Designing a minibinder against a Sporocytophaga ABC transporter

A single phenylalanine is the only aromatic residue at this site on an ABC transporter from Sporocytophaga. Around it lie helices and a serine-rich loop. The target sequence may represent just one domain of the protein.

Target: MLEKDQAHISFEDAVKGIDYKTAGKSETIFPYNIWQLSSHIQFTQKDILEFCTNTKYQEPKWPDDYWPADTEPTIQQWQECLRNFKEDRNSFVNLIKDSSSNLLAPIPNGTGQNLLREAILICDHTAYHTGQIVLLRKLLRIW

Starting binder, 65 residues: QSLSDREILIAAAIVAVIATLIGDSDDPEEREEAIATARRKFDQYFGDAPDAEEQWEEPRRRYLQ

Predicted complex (target, then binder):
Amino acid sequence: MLEKDQAHISFEDAVKGIDYKTAGKSETIFPYNIWQLSSHIQFTQKDILEFCTNTKYQEPKWPDDYWPADTEPTIQQWQECLRNFKEDRNSFVNLIKDSSSNLLAPIPNGTGQNLLREAILICDHTAYHTGQIVLLRKLLRIW
Amino acid sequence: QSLSDREILIAAAIVAVIATLIGDSDDPEEREEAIATARRKFDQYFGDAPDAEEQWEEPRRRYLQ
């Protein structure tokens, strides 16, 4: 029946079944809602992918570019966030799978970072904020 | 030359991130793809080491069962 304990919940599992209205709900003690955390996860993954692949990469402006301006999403914003996360994950996975890629070679946009390091960063950052999403759902009594 | 402690950690990191990014599913085909990808990347760096099979097997078992 249950094949995994909850220690290995993916981002997509953590937001499964959440609509845009629920994503915009706030818990009074915690400064972010599910939408804000999800948007931040998606943006950060895209930023890392661009850093790894875009020869015209320009660093976004911390912190404002990394977080959404709106506290509540439209339905289109929510749906687009989920779609873009999936598409960008697939692009990053394809970069890893490419037989010609070198996980240990310096990325041209960086100062010594390699693709392995960026993959670790995606995994670490996504897992950290996914844990916050799961906690928020428990506080909202919707987990 | 056998893998150094640093190379063993790098090998484990490669297997772990591939398991997370590709193999985090109940789909047997995705798990098999993750194993194949992880093995190719491991071999790219460490496949010629005399202890390569030993050093591959431990993280494969831990992360990719």
């Amino acid at each position: 029946m249950l094949e995994k304990d909850q220690a290995h919940i993916s981002f997509e599992d953590a937001v499964k079944g959440i609509d845009y209205k629920t994503a915009g709900k706030s818990e009074t003690i915690f400064p972010y809602n599910i939408w804000q955390l999800s948007s931040h996860i998606q943006f950060t993954q895209k930023d890392i992918l661009e850093f790894c692949t875009n020869t015209k990469y320009q660093e976004p402006k911390w912190p404002d570019d990394y977080w959404p301006a709106d506290t509540e999403p439209t339905i289109q914003q929510w749906q687009e966030c989920l779609r873009n996360f999936k598409e960008d994950r697939n692009s990053f996975v394809n970069l890893i799978k490419d037989s010609s890629s070198n996980l240990l070679a310096p990325i041209p946009n960086g100062t010594g970072q390699n693709l392995l390091r960026e993959a670790i960063l995606i995994c670490d950052h996504t897992a950290y904020h996914t844990g916050q999403i799961v906690l928020l759902r428990k506080l909202l009594r919707i987990w | 030359q056998s893998l150094s402690d640093r190379e063993i950690l790098i090998a484990a990191a490669i297997v772990a991130v591939i398991a997370t990014l590709i193999g985090d599913s109940d789909d047997p085909e995705e798990r098999e793809e993750a194993i194949a990808t992880a093995r190719r990347k491991f071999d790219q760096y460490f496949g010629d080491a005399p202890d390569a099979e030993e050093q591959w097997e431990e993280p494969r078992r831990r992360y990719l069962q």

All structures and outcomes here are computed, not measured. Each round mutates the best binder so far, called the reference, and is compared with it.

1. The binder's loop residue Asp24 grazes target Lys4, His8 and Ser10, while Glu33, in its second helix, forms a salt bridge with target Lys97. Is the Asp24Tyr, Glu33Gln variant a stronger binder than the reference?

Prediction: No, weaker, so the reference stays. Tyr24 finds no lasting contact, and Gln33 only brushes Lys97. Losing the charge pair may be the cost, but the mutations are not tested separately.

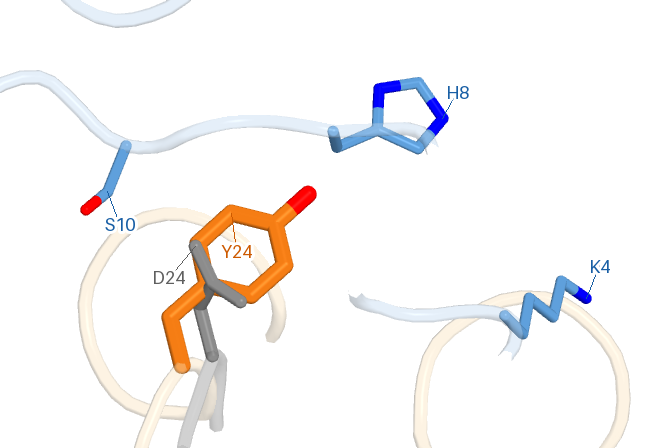
Asp24Tyr near target Lys4, His8 and Ser10, with the old side chain gray, the new one orange and target residues blue. Here and below, any dashes link polar atoms that lie close in one sampled model; only those that persist from model to model count as bonds in the text.

2. Thr37, in the binder's second helix, rests against target Lys97. Would Thr37Val make the complex more or less stable?

Prediction: More stable, and this becomes the reference. Valine keeps the contact while trading a hydroxyl for a methyl, which probably suits the hydrocarbon stem of the lysine.

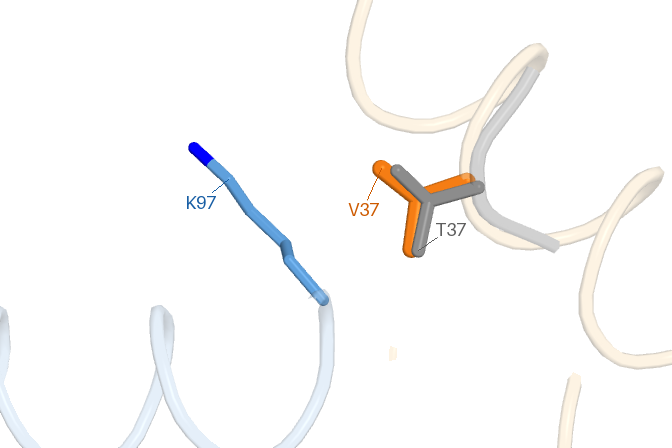
Thr37Val beside target Lys97.

3. Binder Glu33 lies along target Lys97 and pairs with its charge. Does Glu33Asp leave binding increased, decreased or unchanged?

Prediction: Essentially unchanged, and Glu33 stays. Aspartate loses the packing but keeps the salt bridge, suggesting that charge matters more than length here.

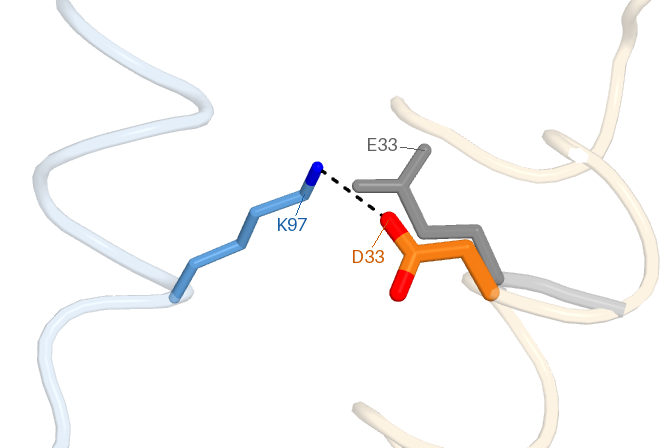
Glu33Asp beside target Lys97.

4. In the binder's first helix, Ile10 contacts target Leu104, and Ile22 meets Val93 and Lys97. Do Ile10Phe and Ile22Leu together help or harm binding?

Prediction: They harm it greatly and are dropped. Leu22 keeps the same partners, but Phe10 leaves Leu104 and merely skims Leu116, while binder Ile18 loses target Ile96. The ring may fit poorly, though either mutation could contribute.

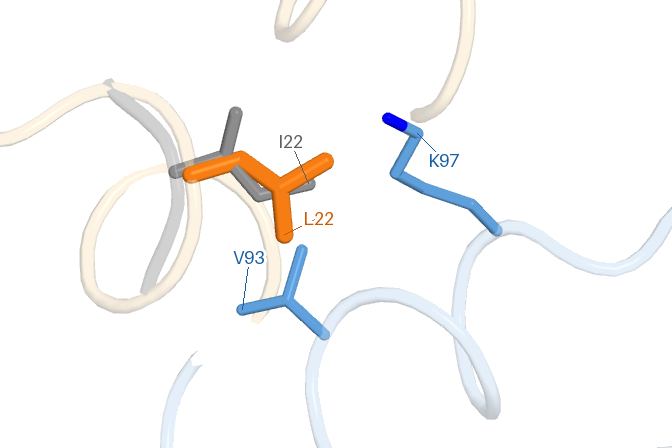
Ile22Leu beside target Val93 and Lys97.

5. Glu58, in the binder's third helix, has no consistent contact with the target. Does the Glu58Leu variant bind more strongly than the reference?

Prediction: No, it is equivalent and is not kept. Leucine makes no steady contact either, so the position seems too remote to matter.

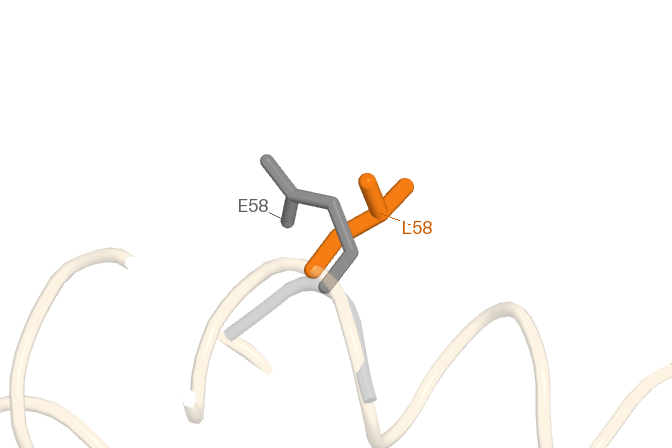
Glu58Leu, with no target residue near enough to draw.

6. In the binder's second helix, Glu30 has no regular target partner, and Gln44 only grazes target Ser99 and Ser101. With Glu30Ala and Gln44Arg, would the complex be more or less stable?

Prediction: More stable, and both join the reference. Arg44 hydrogen-bonds to the backbone of both serines and leans on Asn102, although binder Tyr45 loses its hydrogen bond to that asparagine. Arginine's reach and hydrogen-bond donors plausibly suit the loop. Ala30 makes no lasting contact, but its share of the gain is unknown.

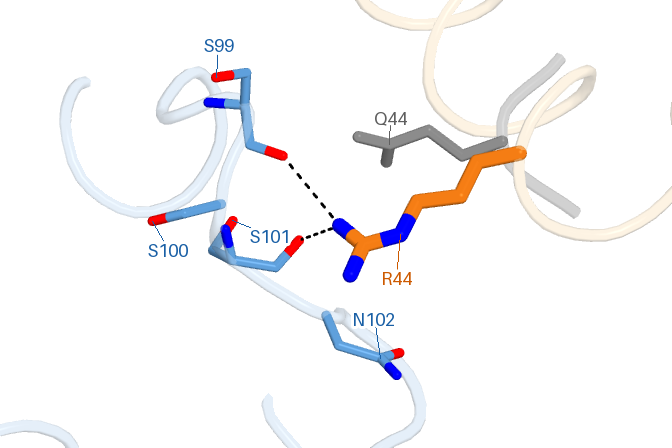
Gln44Arg beside target Ser99, Ser100, Ser101 and Asn102.

7. Binder Glu33 still forms its salt bridge with target Lys97. In this updated reference, is the effect of Glu33Asp an increase in binding, a decrease or no change?

Prediction: No real change, so glutamate remains. The salt bridge again survives, and either acid appears to serve.

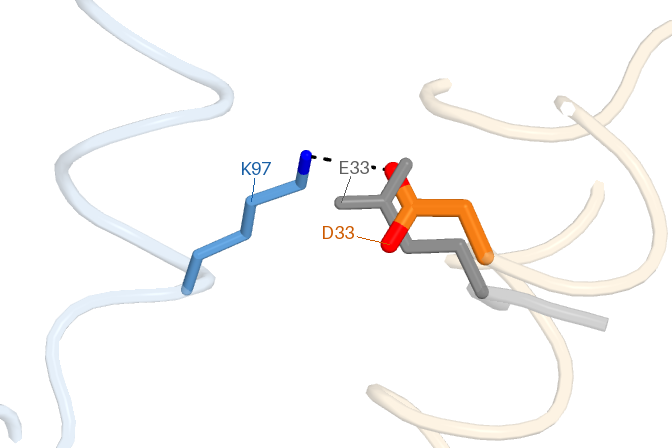
Glu33Asp and target Lys97.

8. Tyr45, in the binder's second helix, lies against target Leu103 and Leu104 and hydrogen-bonds to the Leu103 backbone. Does Tyr45Ile help or harm binding?

Prediction: It harms binding, and Tyr45 stays. Isoleucine retains only Leu104, probably because it lacks tyrosine's reach and hydroxyl. A new hydrogen bond from binder Arg44 to the backbone of target Ser100 does not compensate.

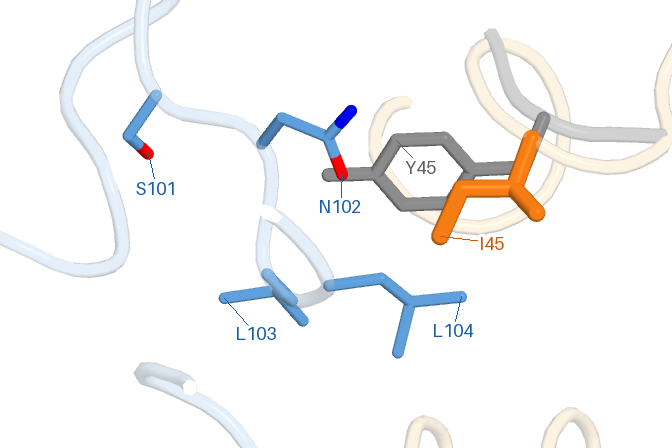
Tyr45Ile beside target Ser101, Asn102, Leu103 and Leu104.

9. Leu21, in the binder's first helix, nestles among target Arg89, Phe92 and Cys123. Is the Leu21His variant a stronger binder than the reference?

Prediction: No, far weaker, and it is discarded. The binder can no longer be placed reliably on the target. A polar ring is probably a poor match for this largely nonpolar pocket.

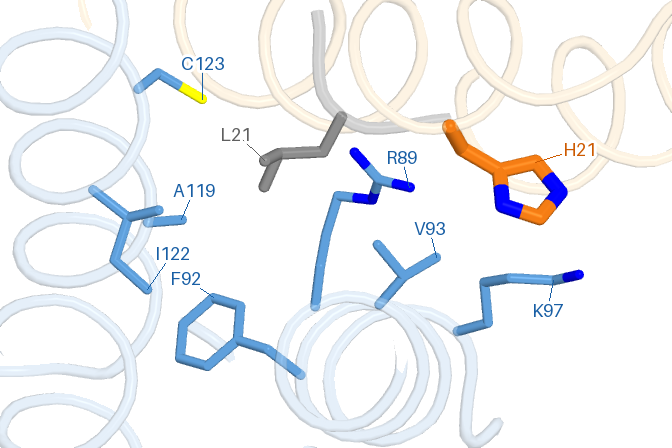
Leu21His among target residues including Arg89, Phe92 and Cys123.

10. Binder Ile10 touches target Leu104, and binder Val37 touches Lys97. Would Ile10Asp with Val37Leu make the complex more or less stable?

Prediction: Much less stable, so neither is kept. No trustworthy bound arrangement emerges. A charge against a leucine is a likely cause, but the larger side chain at 37 cannot be cleared.

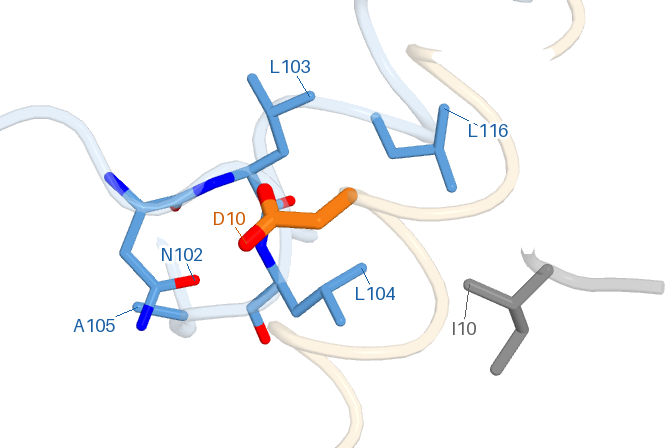
Ile10Asp laid onto the reference pose, near target Leu103, Leu104 and Leu116.

11. Binder Ile10 meets target Leu104, while binder Leu21 sits against Arg89, Phe92 and Cys123. Do Ile10Tyr and Leu21Trp leave binding increased, decreased or unchanged?

Prediction: Sharply decreased, and the reference stands. Trp21 keeps those partners and adds Val93, Ile96, Ala119 and Ile122. However, Tyr10 only brushes Leu116, and binder Ile22 loses target Val93. Either ring may disturb the fit between helices, so touching more residues need not mean fitting better.

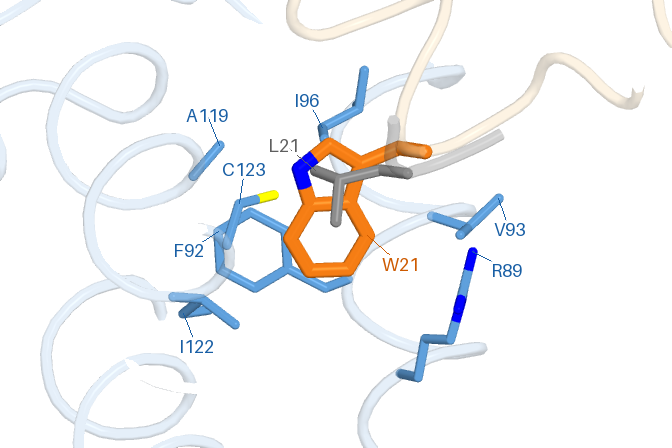
Leu21Trp among target Arg89, Phe92, Val93, Ile96, Ala119, Ile122 and Cys123.

12. Val17, in the binder's first helix, fits against target Leu116, Ala119 and Ile120, and binder Val37 meets Lys97. Do Val17Gln and Val37Tyr help or harm binding?

Prediction: They harm it severely and are set aside. The binder's placement becomes uncertain. An amide in a nonpolar patch could explain this, as could crowding by the tyrosine.

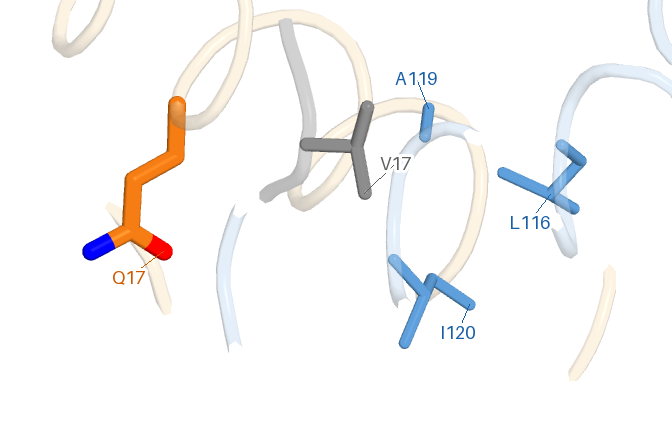
Val17Gln laid onto the reference pose, beside target Leu116, Ala119 and Ile120.

13. Ile18, in the binder's first helix, presses against target Ile96. Does the Ile18Val variant bind more strongly than the reference?

Prediction: No, more weakly, and Ile18 stays. One carbon shorter, valine hardly reaches Ile96, which probably loosens the fit. Binder Tyr45 also shifts its packing from target Leu103 to Asn102, and binder Arg44 loses its hydrogen bond to Ser99.

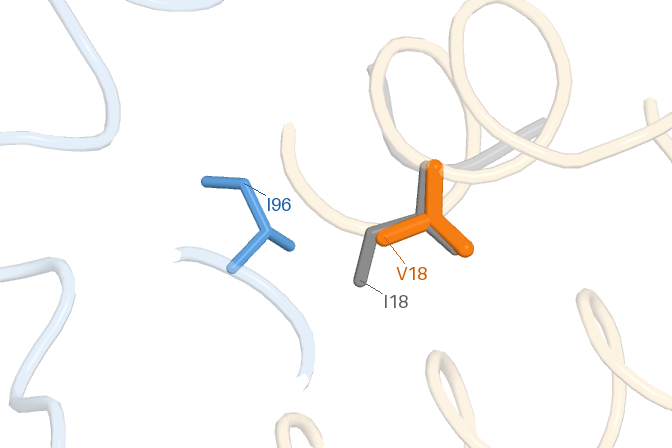
Ile18Val beside target Ile96.

14. Binder Tyr45 covers target Leu103 and Leu104, with a hydrogen bond to the Leu103 backbone. Would Tyr45Val make the complex more or less stable?

Prediction: Less stable, so it is not adopted. Like isoleucine, valine holds only Leu104, suggesting that a short nonpolar side chain does just part of tyrosine's job.

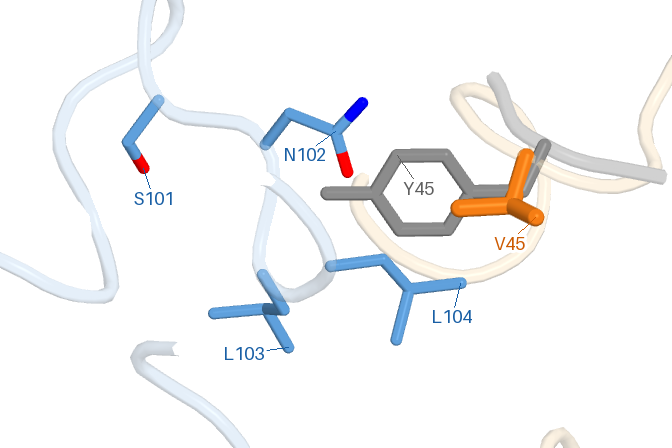
Tyr45Val beside target Ser101, Asn102, Leu103 and Leu104.

15. Ile14, in the binder's first helix, contacts target Leu103 and Leu116. Arg40, in the second, hydrogen-bonds to the backbone of target Lys97. Do Ile14Glu and Arg40Phe leave binding increased, decreased or unchanged?

Prediction: Greatly decreased, and both are dropped. No dependable complex is modelled. Burying an acid between leucines is probably costly, and phenylalanine cannot supply arginine's hydrogen bond, but the two effects cannot be separated.

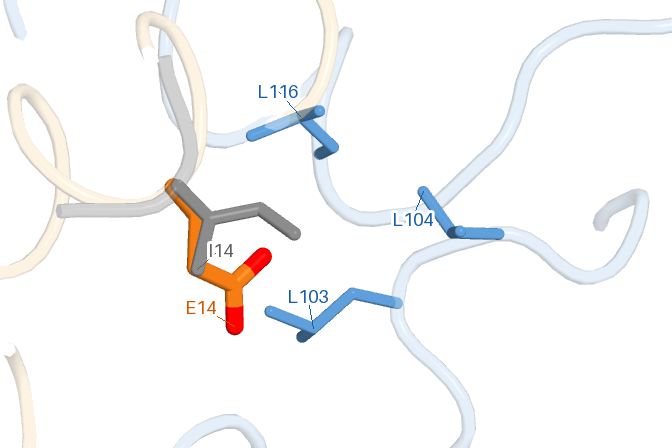
Ile14Glu laid onto the reference pose, near target Leu103, Leu104 and Leu116.

16. Binder Ile14 bridges target Leu103 and Leu116. Does Ile14Thr alone help or harm binding?

Prediction: It harms binding, and Ile14 stays. Threonine scarcely reaches either leucine, though binder Arg44 gains a hydrogen bond to the backbone of target Ser100. This spot seems to need a full-sized nonpolar side chain.

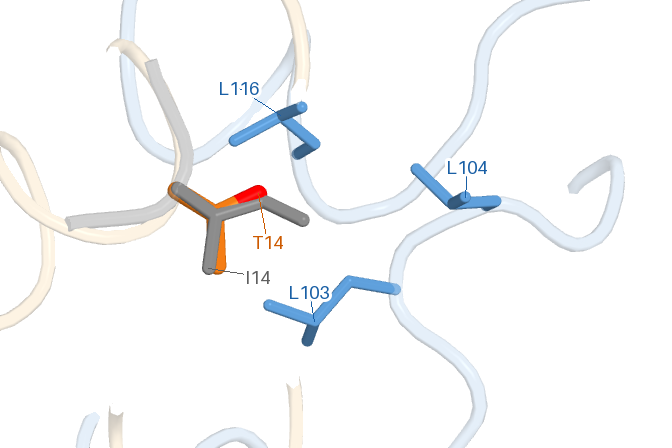
Ile14Thr near target Leu103, Leu104 and Leu116.

17. Ala16, in the binder's first helix, makes no lasting target contact. Is the Ala16Arg variant a stronger binder than the reference?

Prediction: Yes, stronger, and it becomes the reference. Arg16 forms a salt bridge with target Asp124, and binder Tyr45 regains its hydrogen bond to Asn102. The long side chain likely adds a charge pair at the rim while leaving the nonpolar core intact.

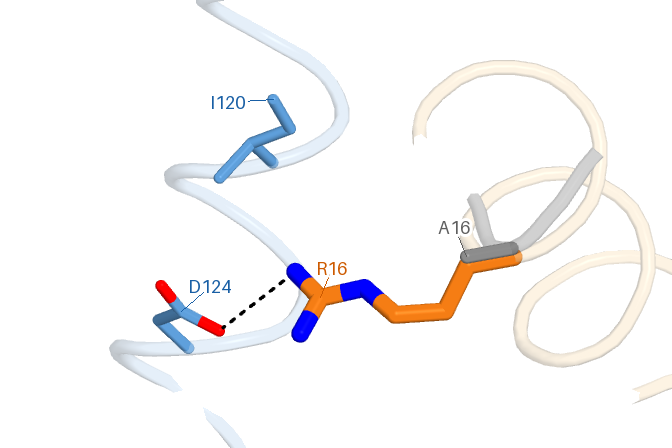
Ala16Arg beside target Ile120 and Asp124.

The best design overall carries Ala16Arg, Glu30Ala, Thr37Val and Gln44Arg. Its interface is modelled with confidence, and it is predicted to bind far better than the starting design.

Final binder: QSLSDREILIAAAIVRVIATLIGDSDDPEAREEAIAVARRKFDRYFGDAPDAEEQWEEPRRRYLQ

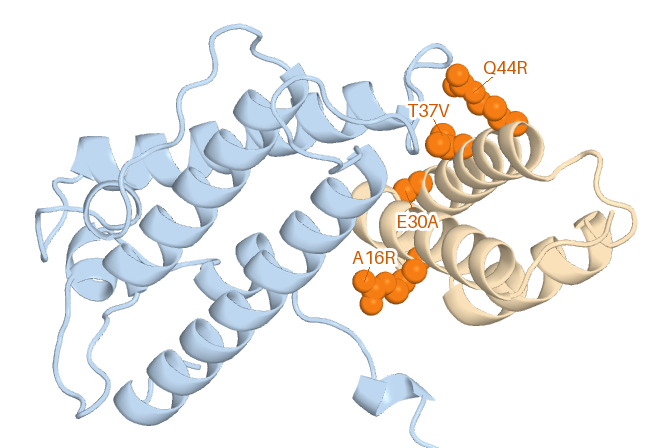
The whole final complex, with the target pale blue, the binder pale orange and side chains that differ from the start shown as orange spheres.

What does this target want from a binder? The predictions favor a closely fitted aliphatic face on the binder's first helix: Ile14 against target Leu103 and Leu116, Ile18 against Ile96, and Leu21 beside Phe92. Ile10 and Val17 extend that face, though they are changed only in paired mutations.

Around this core, the predictions favor Arg16 opposite target Asp124, and an acid at binder position 33 with valine at 37 opposite Lys97. The target's loop suits long side chains that donate hydrogen bonds: binder Arg44, Tyr45 and the untested Lys41.

The predictions argue against shortening binder residues 14, 18 or 45 and against polar or charged groups in the nonpolar face. Aromatic rings at 10 and 21 also look risky, although the evidence is mostly from paired mutations.